# Editing an antibody against D-alanine--poly(phosphoribitol) ligase subunit 2

The target is D-alanine--poly(phosphoribitol) ligase subunit 2 from Actinomycetes: MSAAAVHDRVREFVLDSLLLGDADRMPADDDSLLESGVIDSTGILELIEFLEEAFGVHVADDETVPGNLDGINRVVAYVARKQS

The starting antibody Fv, numbered sequentially along each chain: VH: DVQLQESGPSLVKPSQTLSLTCSVTGDFGWFGDWSWIRKFPGNRLEYMGYVSDGGRTNYNPSLKSRISITRDTSKNQYYLDLNSVTTEDTATYYCANIIILYWGQGTLVTVSA VL: DIVLTQSPATLSVTPGNSVSLSCRASQSIGTKLHWYQQKSHESPRLLIKFASRLESGIPSRFSGSGSGTDFTLSINSVETEDFGMYFCQQFNSSPYTFGGGTKLEIK

Predicted complex (target, then binder):
Amino acid sequence: MSAAAVHDRVREFVLDSLLLGDADRMPADDDSLLESGVIDSTGILELIEFLEEAFGVHVADDETVPGNLDGINRVVAYVARKQS
Amino acid sequence: DVQLQESGPSLVKPSQTLSLTCSVTGDFGWFGDWSWIRKFPGNRLEYMGYVSDGGRTNYNPSLKSRISITRDTSKNQYYLDLNSVTTEDTATYYCANIIILYWGQGTLVTVSA
Amino acid sequence: DIVLTQSPATLSVTPGNSVSLSCRASQSIGTKLHWYQQKSHESPRLLIKFASRLESGIPSRFSGSGSGTDFTLSINSVETEDFGMYFCQQFNSSPYTFGGGTKLEIK
């Protein structure tokens, strides 16, 4: 799946599942999801399950780090690495 | 690959503060939300609360006036303080991480005069 | 608080038979429910995530279903190692809550 397609699906997840449709609170692609208040522990669980189901990747426990998951661009890059 | 281990006293007198430590070891990435959960005699489970890596806390309202959950990131430890305990606080206490869904072994704490 | 009501409280079964355990929420929680197994003197063991997703390493005889308020854990062809307590847990709203448990025991 292309990086652009992954990016679109990740942004859709953030808007629909984490923000419940509140587009005014959509973070920039490089913003921290944690520090912006967009995601909490339940949201991290939802994000991981989304990534595994949508992209067929396995998120290992030692891969659940801010560098992989705490930002839209970080998530997209992480998925790209897992799909290669 | 992640291990959580509770430590602290097994016996506490009424009106004292129950203090427990959770030590986290192993190959883990995210220090997300670090929780305490307890199991009463009779198998009832209660989620007590958590502390995040940034120090934010979320406590069960039933315990909010008595509970404090803190952490020391330099030691990979987090702590439970439960003030003014009674015999009703006798339970097995577990530390857990609710992101990676790991639980410690549990430690029985008895509150008795 | 969201109340989770598990039924039955005790379920007696002969090994080899299949069972279903119920968990009912006092309000809709979508699919934000986990199922745990706990044997005597052990920590809870995660079986099912998000109502229906089997945790890695859990035998395929376990399955979960449901959404909203009604949830079921199914065990196809119960084995002797399956006896113990089963709890549902919601993570839709704080405070997170657990069901009262179902004891699965040998008939």

All structures and outcomes here are computed predictions, unconfirmed by experiment.

## Heavy-chain isoleucine 99 to leucine; light-chain phenylalanine 91 to tyrosine

Heavy-chain Ile99 rests against target Ser41 and Ile44, and light-chain Phe91 against target Thr42. How do these edits alter the interaction?

The predicted interaction is diminished, so the starting design stays. No reliable pose emerges to explain why such conservative edits hurt.

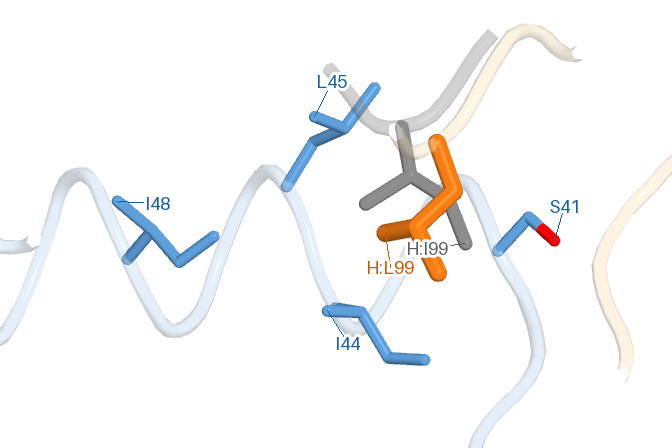
Heavy-chain isoleucine 99 to leucine near target Ser41 and Ile44, with the old side chain gray, the new orange and target residues blue. Only one of the repeated predictions is pictured each time, with dashes for its possible hydrogen bonds; a bond that most other predictions lack is treated as absent in the text.

## Heavy-chain tryptophan 30 to valine, aspartate 33 to alanine; light-chain glutamate 55 to glutamine

Heavy-chain Trp30 covers target Leu34 and Thr64 through Pro66, heavy-chain Asp33 hydrogen-bonds to target Ser41, and light-chain Glu55 has no steady partner. Do the edits reduce binding?

No, predicted binding increases, and this candidate becomes the running best. The new side chains only graze the target, but heavy-chain Phe31 gains a backbone hydrogen bond with target Thr64, which heavy-chain Ile100 now also contacts. Shedding two negative charges may suit this acidic surface.

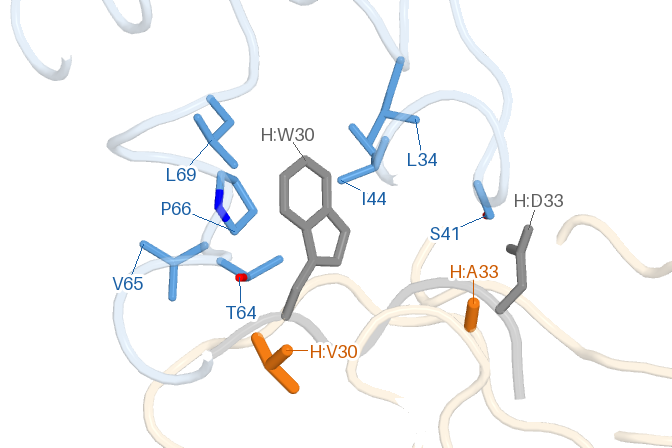
Heavy-chain tryptophan 30 to valine and aspartate 33 to alanine, near target Ser41 and Thr64.

## Heavy-chain valine 30 to leucine, isoleucine 100 to alanine; light-chain arginine 53 to leucine

Heavy-chain Val30 grazes target Thr64, heavy-chain Ile100 leans on it, and light-chain Arg53 salt-bridges target Glu52. Would you estimate stronger, weaker or preserved binding?

Much weaker, by this prediction. No pose is dependable, but losing both packing and a salt bridge could be responsible.

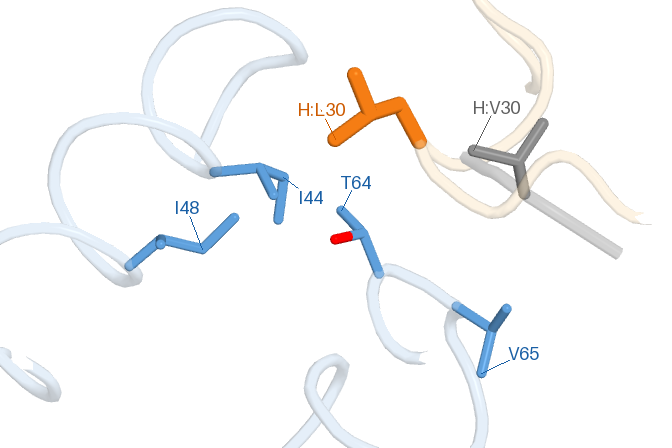
Heavy-chain valine 30 to leucine, overlaid on the earlier pose near target Thr64 and Val65.

## Light-chain phenylalanine 50 to glutamate

Light-chain Phe50 lies across target Leu45, Glu46 and Glu49. Which binds more strongly, this candidate or the running best?

The running best, as modelled. The candidate's placement is uncertain, but glutamate probably sacrifices hydrophobic contact while repelling the target's glutamates.

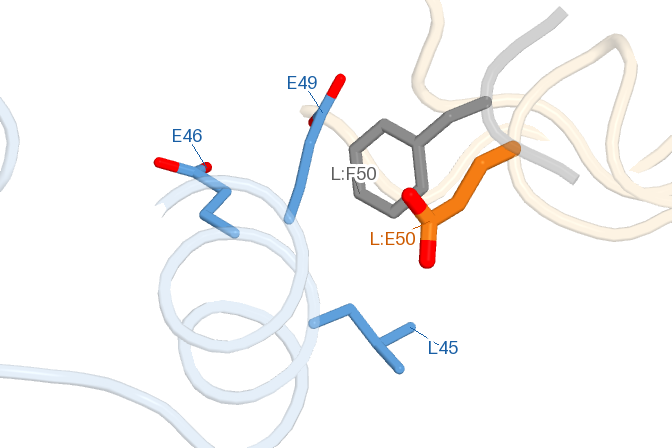
Light-chain phenylalanine 50 to glutamate, near target Leu45, Glu46 and Glu49.

## Heavy-chain phenylalanine 28 to glutamine; light-chain tyrosine 96 to asparagine

Heavy-chain Phe28 makes no steady contact, while light-chain Tyr96 presses on target Thr42. Is this a gain or a loss?

A large predicted loss, with no trustworthy pose. The ring against target Thr42 may matter, though heavy-chain Phe28 could also support its own loop.

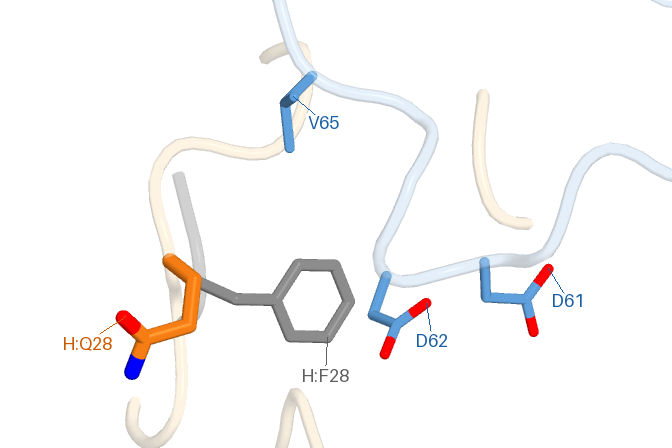
Heavy-chain phenylalanine 28 to glutamine, near target Asp62 and Val65.

## Heavy-chain glycine 54 to tyrosine; light-chain phenylalanine 91 to tyrosine

Heavy-chain Gly54 lacks a steady partner, and light-chain Phe91 now sits against target Leu45. How does the interaction change?

It is predicted to be enhanced, and both edits carry forward. Heavy-chain Tyr54 reaches target Leu34 and Glu35, and light-chain Tyr91 keeps the old contact, although heavy-chain Phe31 loses its backbone bond. The added surface plausibly helps, but neither edit is tested alone.

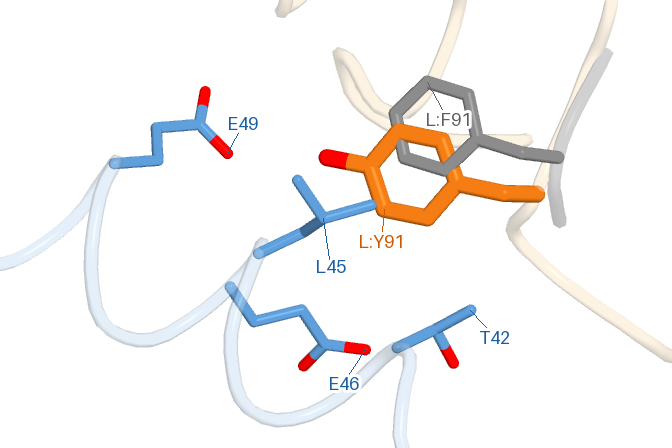
Light-chain phenylalanine 91 to tyrosine, near target Thr42 and Leu45.

## Heavy-chain glycine 29 to glutamate; light-chain tyrosine 91 to arginine

Heavy-chain Gly29 skims target Val65 and Pro66, and light-chain Tyr91 covers target Leu45. Do these edits reduce binding?

Yes, predicted binding falls sharply. Both new residues make only glancing contact, and light-chain Phe50 leaves target Ile48. Positive charge seems a poor substitute for a ring at this hydrophobic spot.

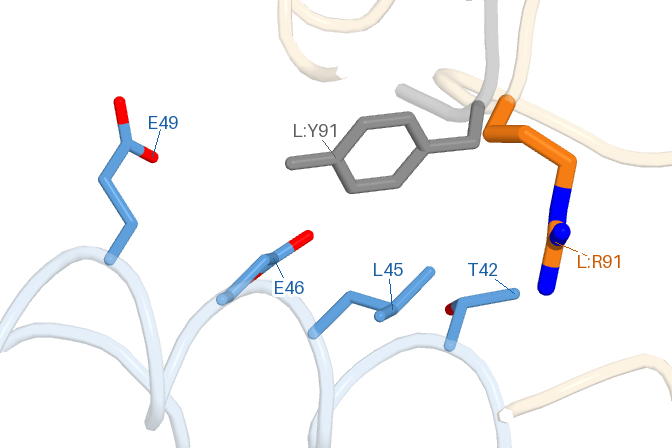
Light-chain tyrosine 91 to arginine, near target Thr42 and Leu45.

## Heavy-chain valine 30 to isoleucine, isoleucine 100 to phenylalanine; light-chain tyrosine 96 to histidine

Heavy-chain Val30 brushes target Thr64, heavy-chain Ile100 rests there, and light-chain Tyr96 hydrogen-bonds to target Thr42. Do you expect binding to strengthen, weaken or hold?

It weakens, by this computation. Heavy-chain Ile30 stays peripheral and Phe100 finds no steady contact, while light-chain His96 bonds to target Ser41 instead. Lost packing may outweigh the new contacts.

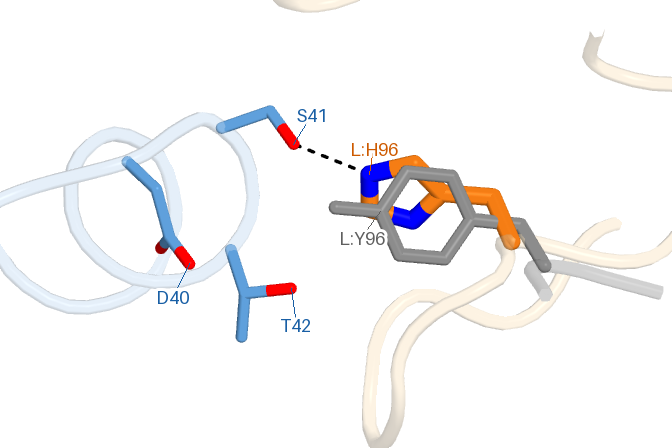
Light-chain tyrosine 96 to histidine, near target Ser41 and Thr42.

## Heavy-chain isoleucine 98 to asparagine; light-chain histidine 34 to serine

Both old residues lightly touch target Leu45, and heavy-chain Ile98 also brushes target Ser41 and Thr42. How does this candidate rank against the running best?

The running best is predicted to bind far more strongly. Heavy-chain Asn98 stays marginal, light-chain Ser34 loses touch, and heavy-chain Tyr50 and light-chain Phe50 lose some packing. The old residues may brace their neighbors.

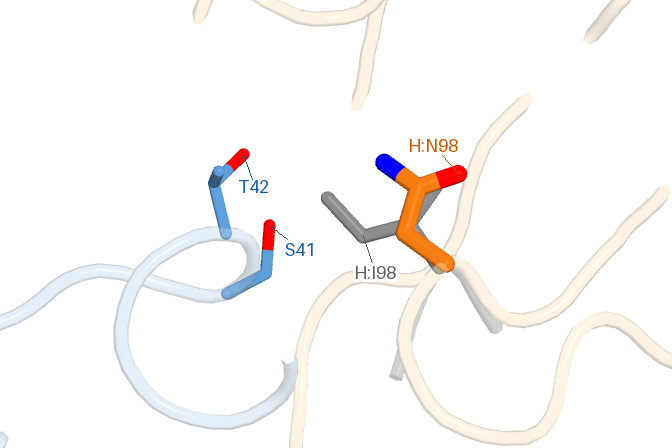
Heavy-chain isoleucine 98 to asparagine, near target Ser41 and Thr42.

## Heavy-chain phenylalanine 31 to leucine

Heavy-chain Phe31 nestles among target Leu34, Ile44, Thr64, Val65, Pro66, Leu69 and Asp70. Is leucine a gain or a loss?

A predicted gain, giving a new running best. Leucine keeps most of that packing and restores the backbone hydrogen bond with target Thr64, perhaps because a smaller hydrophobic side chain lets the loop settle closer.

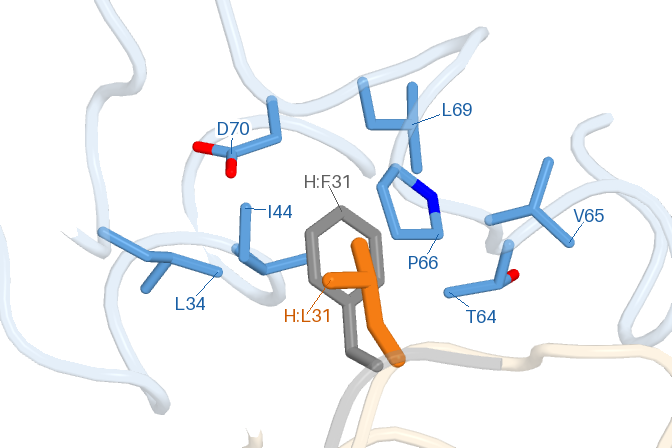
Heavy-chain phenylalanine 31 to leucine, near target Ile44, Thr64 and Leu69.

## Heavy-chain serine 52 to proline; light-chain arginine 53 to glutamate, tyrosine 91 to glutamate

Heavy-chain Ser52 grazes target Ser41, light-chain Arg53 salt-bridges target Glu52 and Glu53, and light-chain Tyr91 meets target Leu45. What happens to the interaction?

The modelled interaction is greatly diminished, leaving no convincing pose. Repulsion from the acidic helix is a likely contributor.

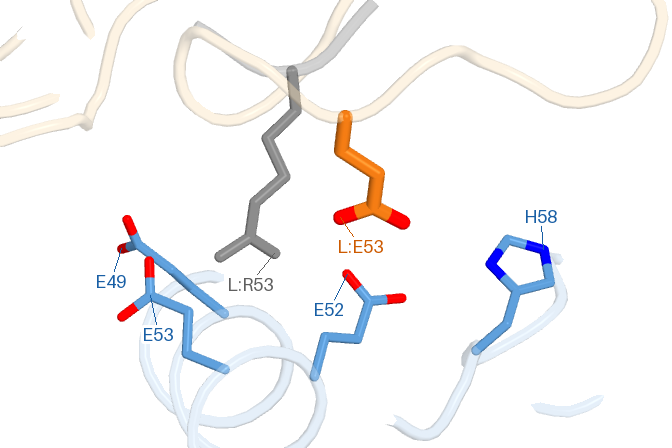
Light-chain arginine 53 to glutamate, near target Glu49, Glu52 and Glu53.

## Heavy-chain tyrosine 50 to tryptophan, isoleucine 98 to valine, tyrosine 102 to glutamate

Heavy-chain Tyr50 and Tyr102 hydrogen-bond to target Ser41 and Asp61 respectively, while heavy-chain Ile98 skims target Thr42 and Leu45. Is binding reduced?

Yes, greatly, in the prediction. Both bonds vanish, tryptophan and valine make only faint contact, and glutamate sits beside target Asp61, probably repelling it.

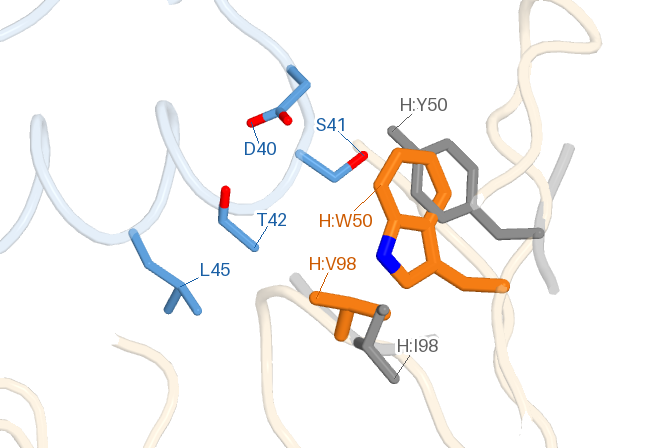
Heavy-chain tyrosine 50 to tryptophan and isoleucine 98 to valine, near target Ser41 and Leu45.

## Heavy-chain phenylalanine 28 to valine, isoleucine 99 to glutamate; light-chain phenylalanine 50 to histidine

Heavy-chain Phe28 brushes target Val65, heavy-chain Ile99 meets target Ser41 and Ile44, and light-chain Phe50 spans target Leu45, Ile48 and Glu49. Would you estimate stronger, weaker or unchanged binding?

Far weaker, as computed. The pose is unresolved, but polar replacements probably suit these hydrophobic contacts poorly.

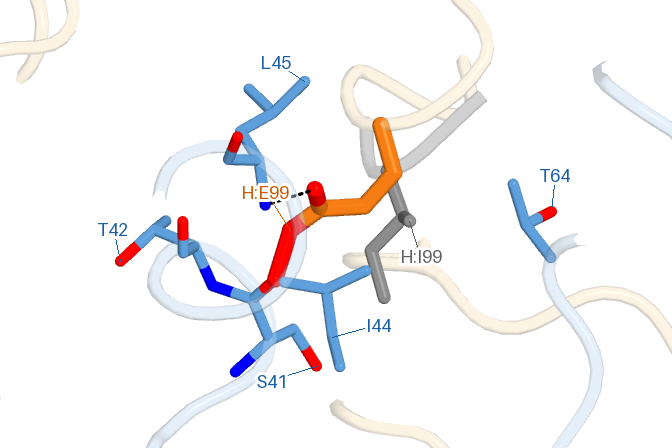
Heavy-chain isoleucine 99 to glutamate, near target Ser41 and Ile44.

## Heavy-chain glycine 29 to aspartate, glycine 32 to serine, arginine 56 to glutamate

The glycines scarcely reach the target, while heavy-chain Arg56 hydrogen-bonds to the backbone of target Leu34 and Glu35. Which binds more strongly, candidate or running best?

The prediction favors the running best. Aspartate and serine add little contact. Glutamate bonds to target Ser41 but lies against target Asp40, where repulsion may outweigh that benefit.

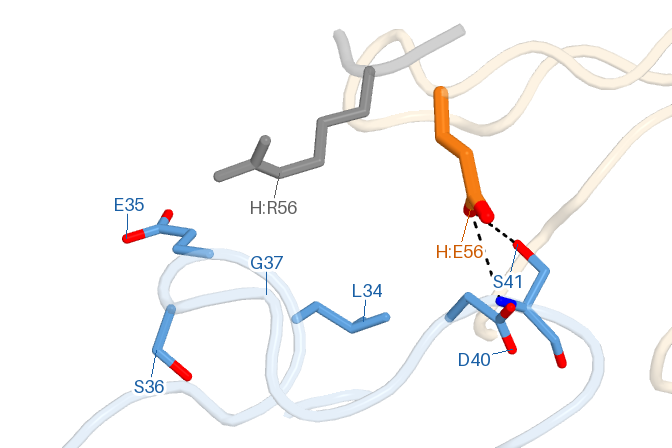
Heavy-chain arginine 56 to glutamate, near target Glu35, Asp40 and Ser41.

## Heavy-chain tyrosine 102 to arginine

Heavy-chain Tyr102 lies against target Asp61 and hydrogen-bonds to it. Is arginine a gain or a loss?

Seemingly neither: predicted binding is about equal, and tyrosine stays. Arginine salt-bridges the same aspartate, apparently an even trade.

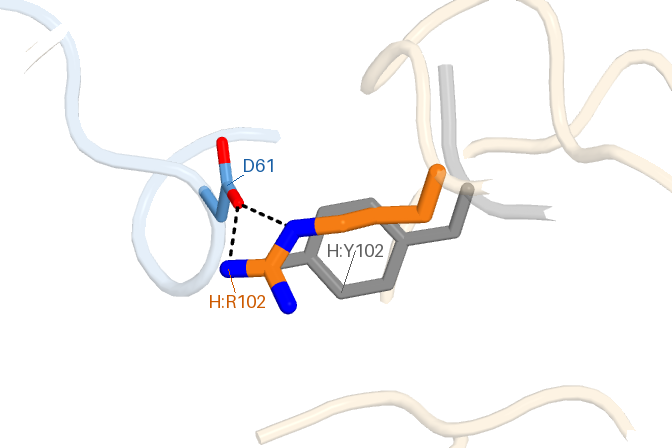
Heavy-chain tyrosine 102 to arginine, near target Asp61.

## Heavy-chain leucine 31 to glutamate; light-chain lysine 32 to leucine, tyrosine 91 to serine

Heavy-chain Leu31 sits among target Ile44, Val65 and Leu69, light-chain Lys32 salt-bridges target Glu46, and light-chain Tyr91 covers target Leu45. How is the interaction altered?

It is predicted to be much diminished, with no credible pose. Charge in a hydrophobic patch, a lost salt bridge and a missing ring could each contribute.

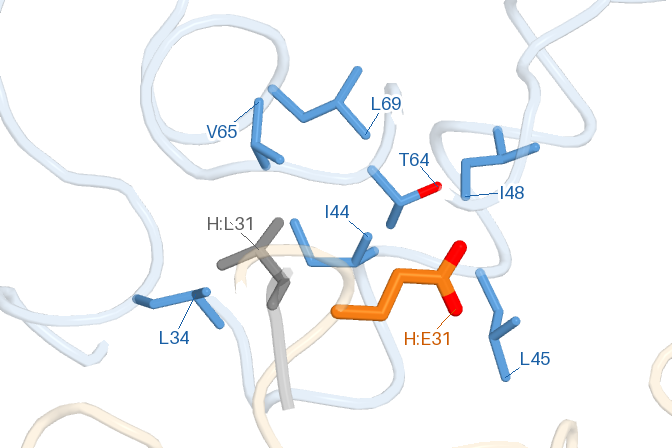
Heavy-chain leucine 31 to glutamate, overlaid on the earlier pose near target Ile44 and Leu69.

## Heavy-chain tyrosine 50 to asparagine, isoleucine 99 to tyrosine

Both old residues contact target Ser41, and the isoleucine also reaches target Ile44. Do the edits reduce binding?

Yes, modelled binding drops steeply. Asparagine loses the hydrogen bond to the target Ser41 backbone, and the new tyrosine keeps only target Ile44. A looser hold on that serine may be responsible.

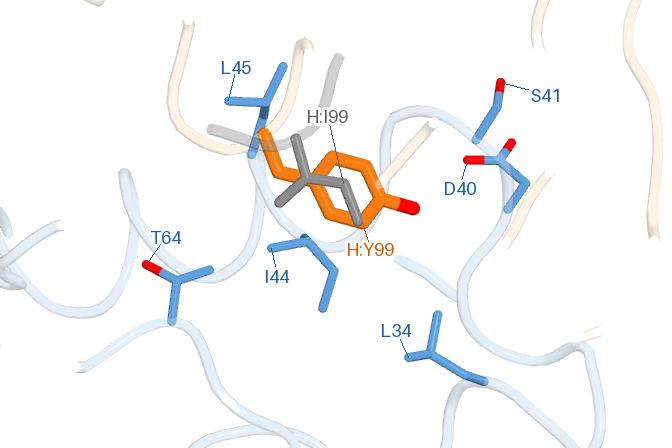
Heavy-chain isoleucine 99 to tyrosine, near target Ser41 and Ile44.

## Heavy-chain isoleucine 100 to tyrosine; light-chain tyrosine 96 to serine

Heavy-chain Ile100 leans on target Thr64, and light-chain Tyr96 hydrogen-bonds to target Thr42. Should binding strengthen, weaken or hold?

It weakens greatly, by this prediction. Both contacts disappear, and the new tyrosine merely grazes target Ser41 and Leu45. It may be too bulky, and the new serine too short.

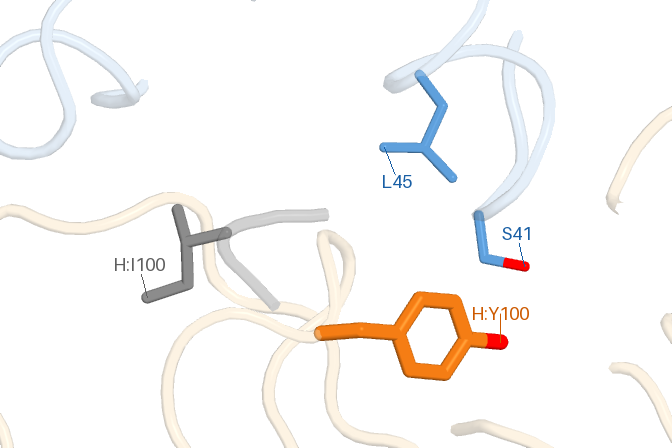
Heavy-chain isoleucine 100 to tyrosine near target Ser41 and Leu45, with the old binder overlaid on the new pose.

## What the predictions favor

The overall best design carries heavy-chain Val30, Leu31, Ala33 and Tyr54 with light-chain Gln55 and Tyr91: VH: DVQLQESGPSLVKPSQTLSLTCSVTGDFGVLGAWSWIRKFPGNRLEYMGYVSDYGRTNYNPSLKSRISITRDTSKNQYYLDLNSVTTEDTATYYCANIIILYWGQGTLVTVSA VL: DIVLTQSPATLSVTPGNSVSLSCRASQSIGTKLHWYQQKSHESPRLLIKFASRLQSGIPSRFSGSGSGTDFTLSINSVETEDFGMYFCQQYNSSPYTFGGGTKLEIK

It is predicted to bind far better than the start, with moderate confidence in its interface.

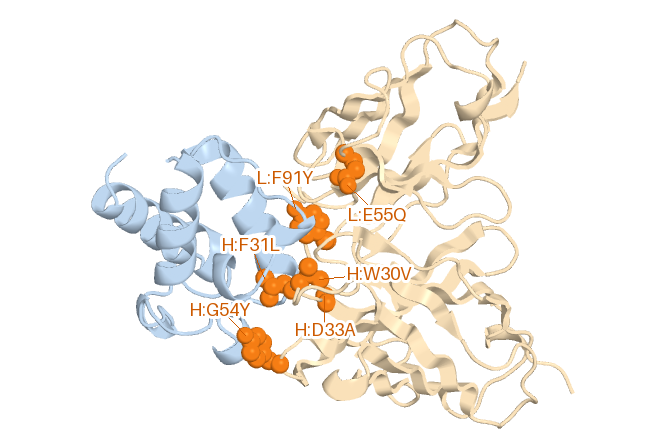
The final complex, with the target pale blue, the binder pale orange and side chains that differ from the start as orange spheres.

The predictions favor a hydrophobic center. Medium aliphatic side chains suit heavy-chain positions 31, 99 and 100, around target Ile44 and Thr64, while rings suit light-chain positions 50 and 91, over target Leu45. Heavy-chain Tyr50 and Tyr54 and light-chain Tyr96 combine packing with hydrogen bonds.

Around that center, they favor positive charges and hydrogen-bond donors: light-chain Lys32 and Arg53 facing the target's glutamates, heavy-chain Arg56 facing its backbone, and tyrosine or arginine at heavy-chain position 102 facing target Asp61.

They disfavor new acidic residues, rings at heavy-chain positions 99 and 100, and small polar replacements for the interface tyrosines. Since most edits are tested in groups, the clearest evidence is for leucine over phenylalanine at heavy-chain position 31 and against glutamate at light-chain position 50.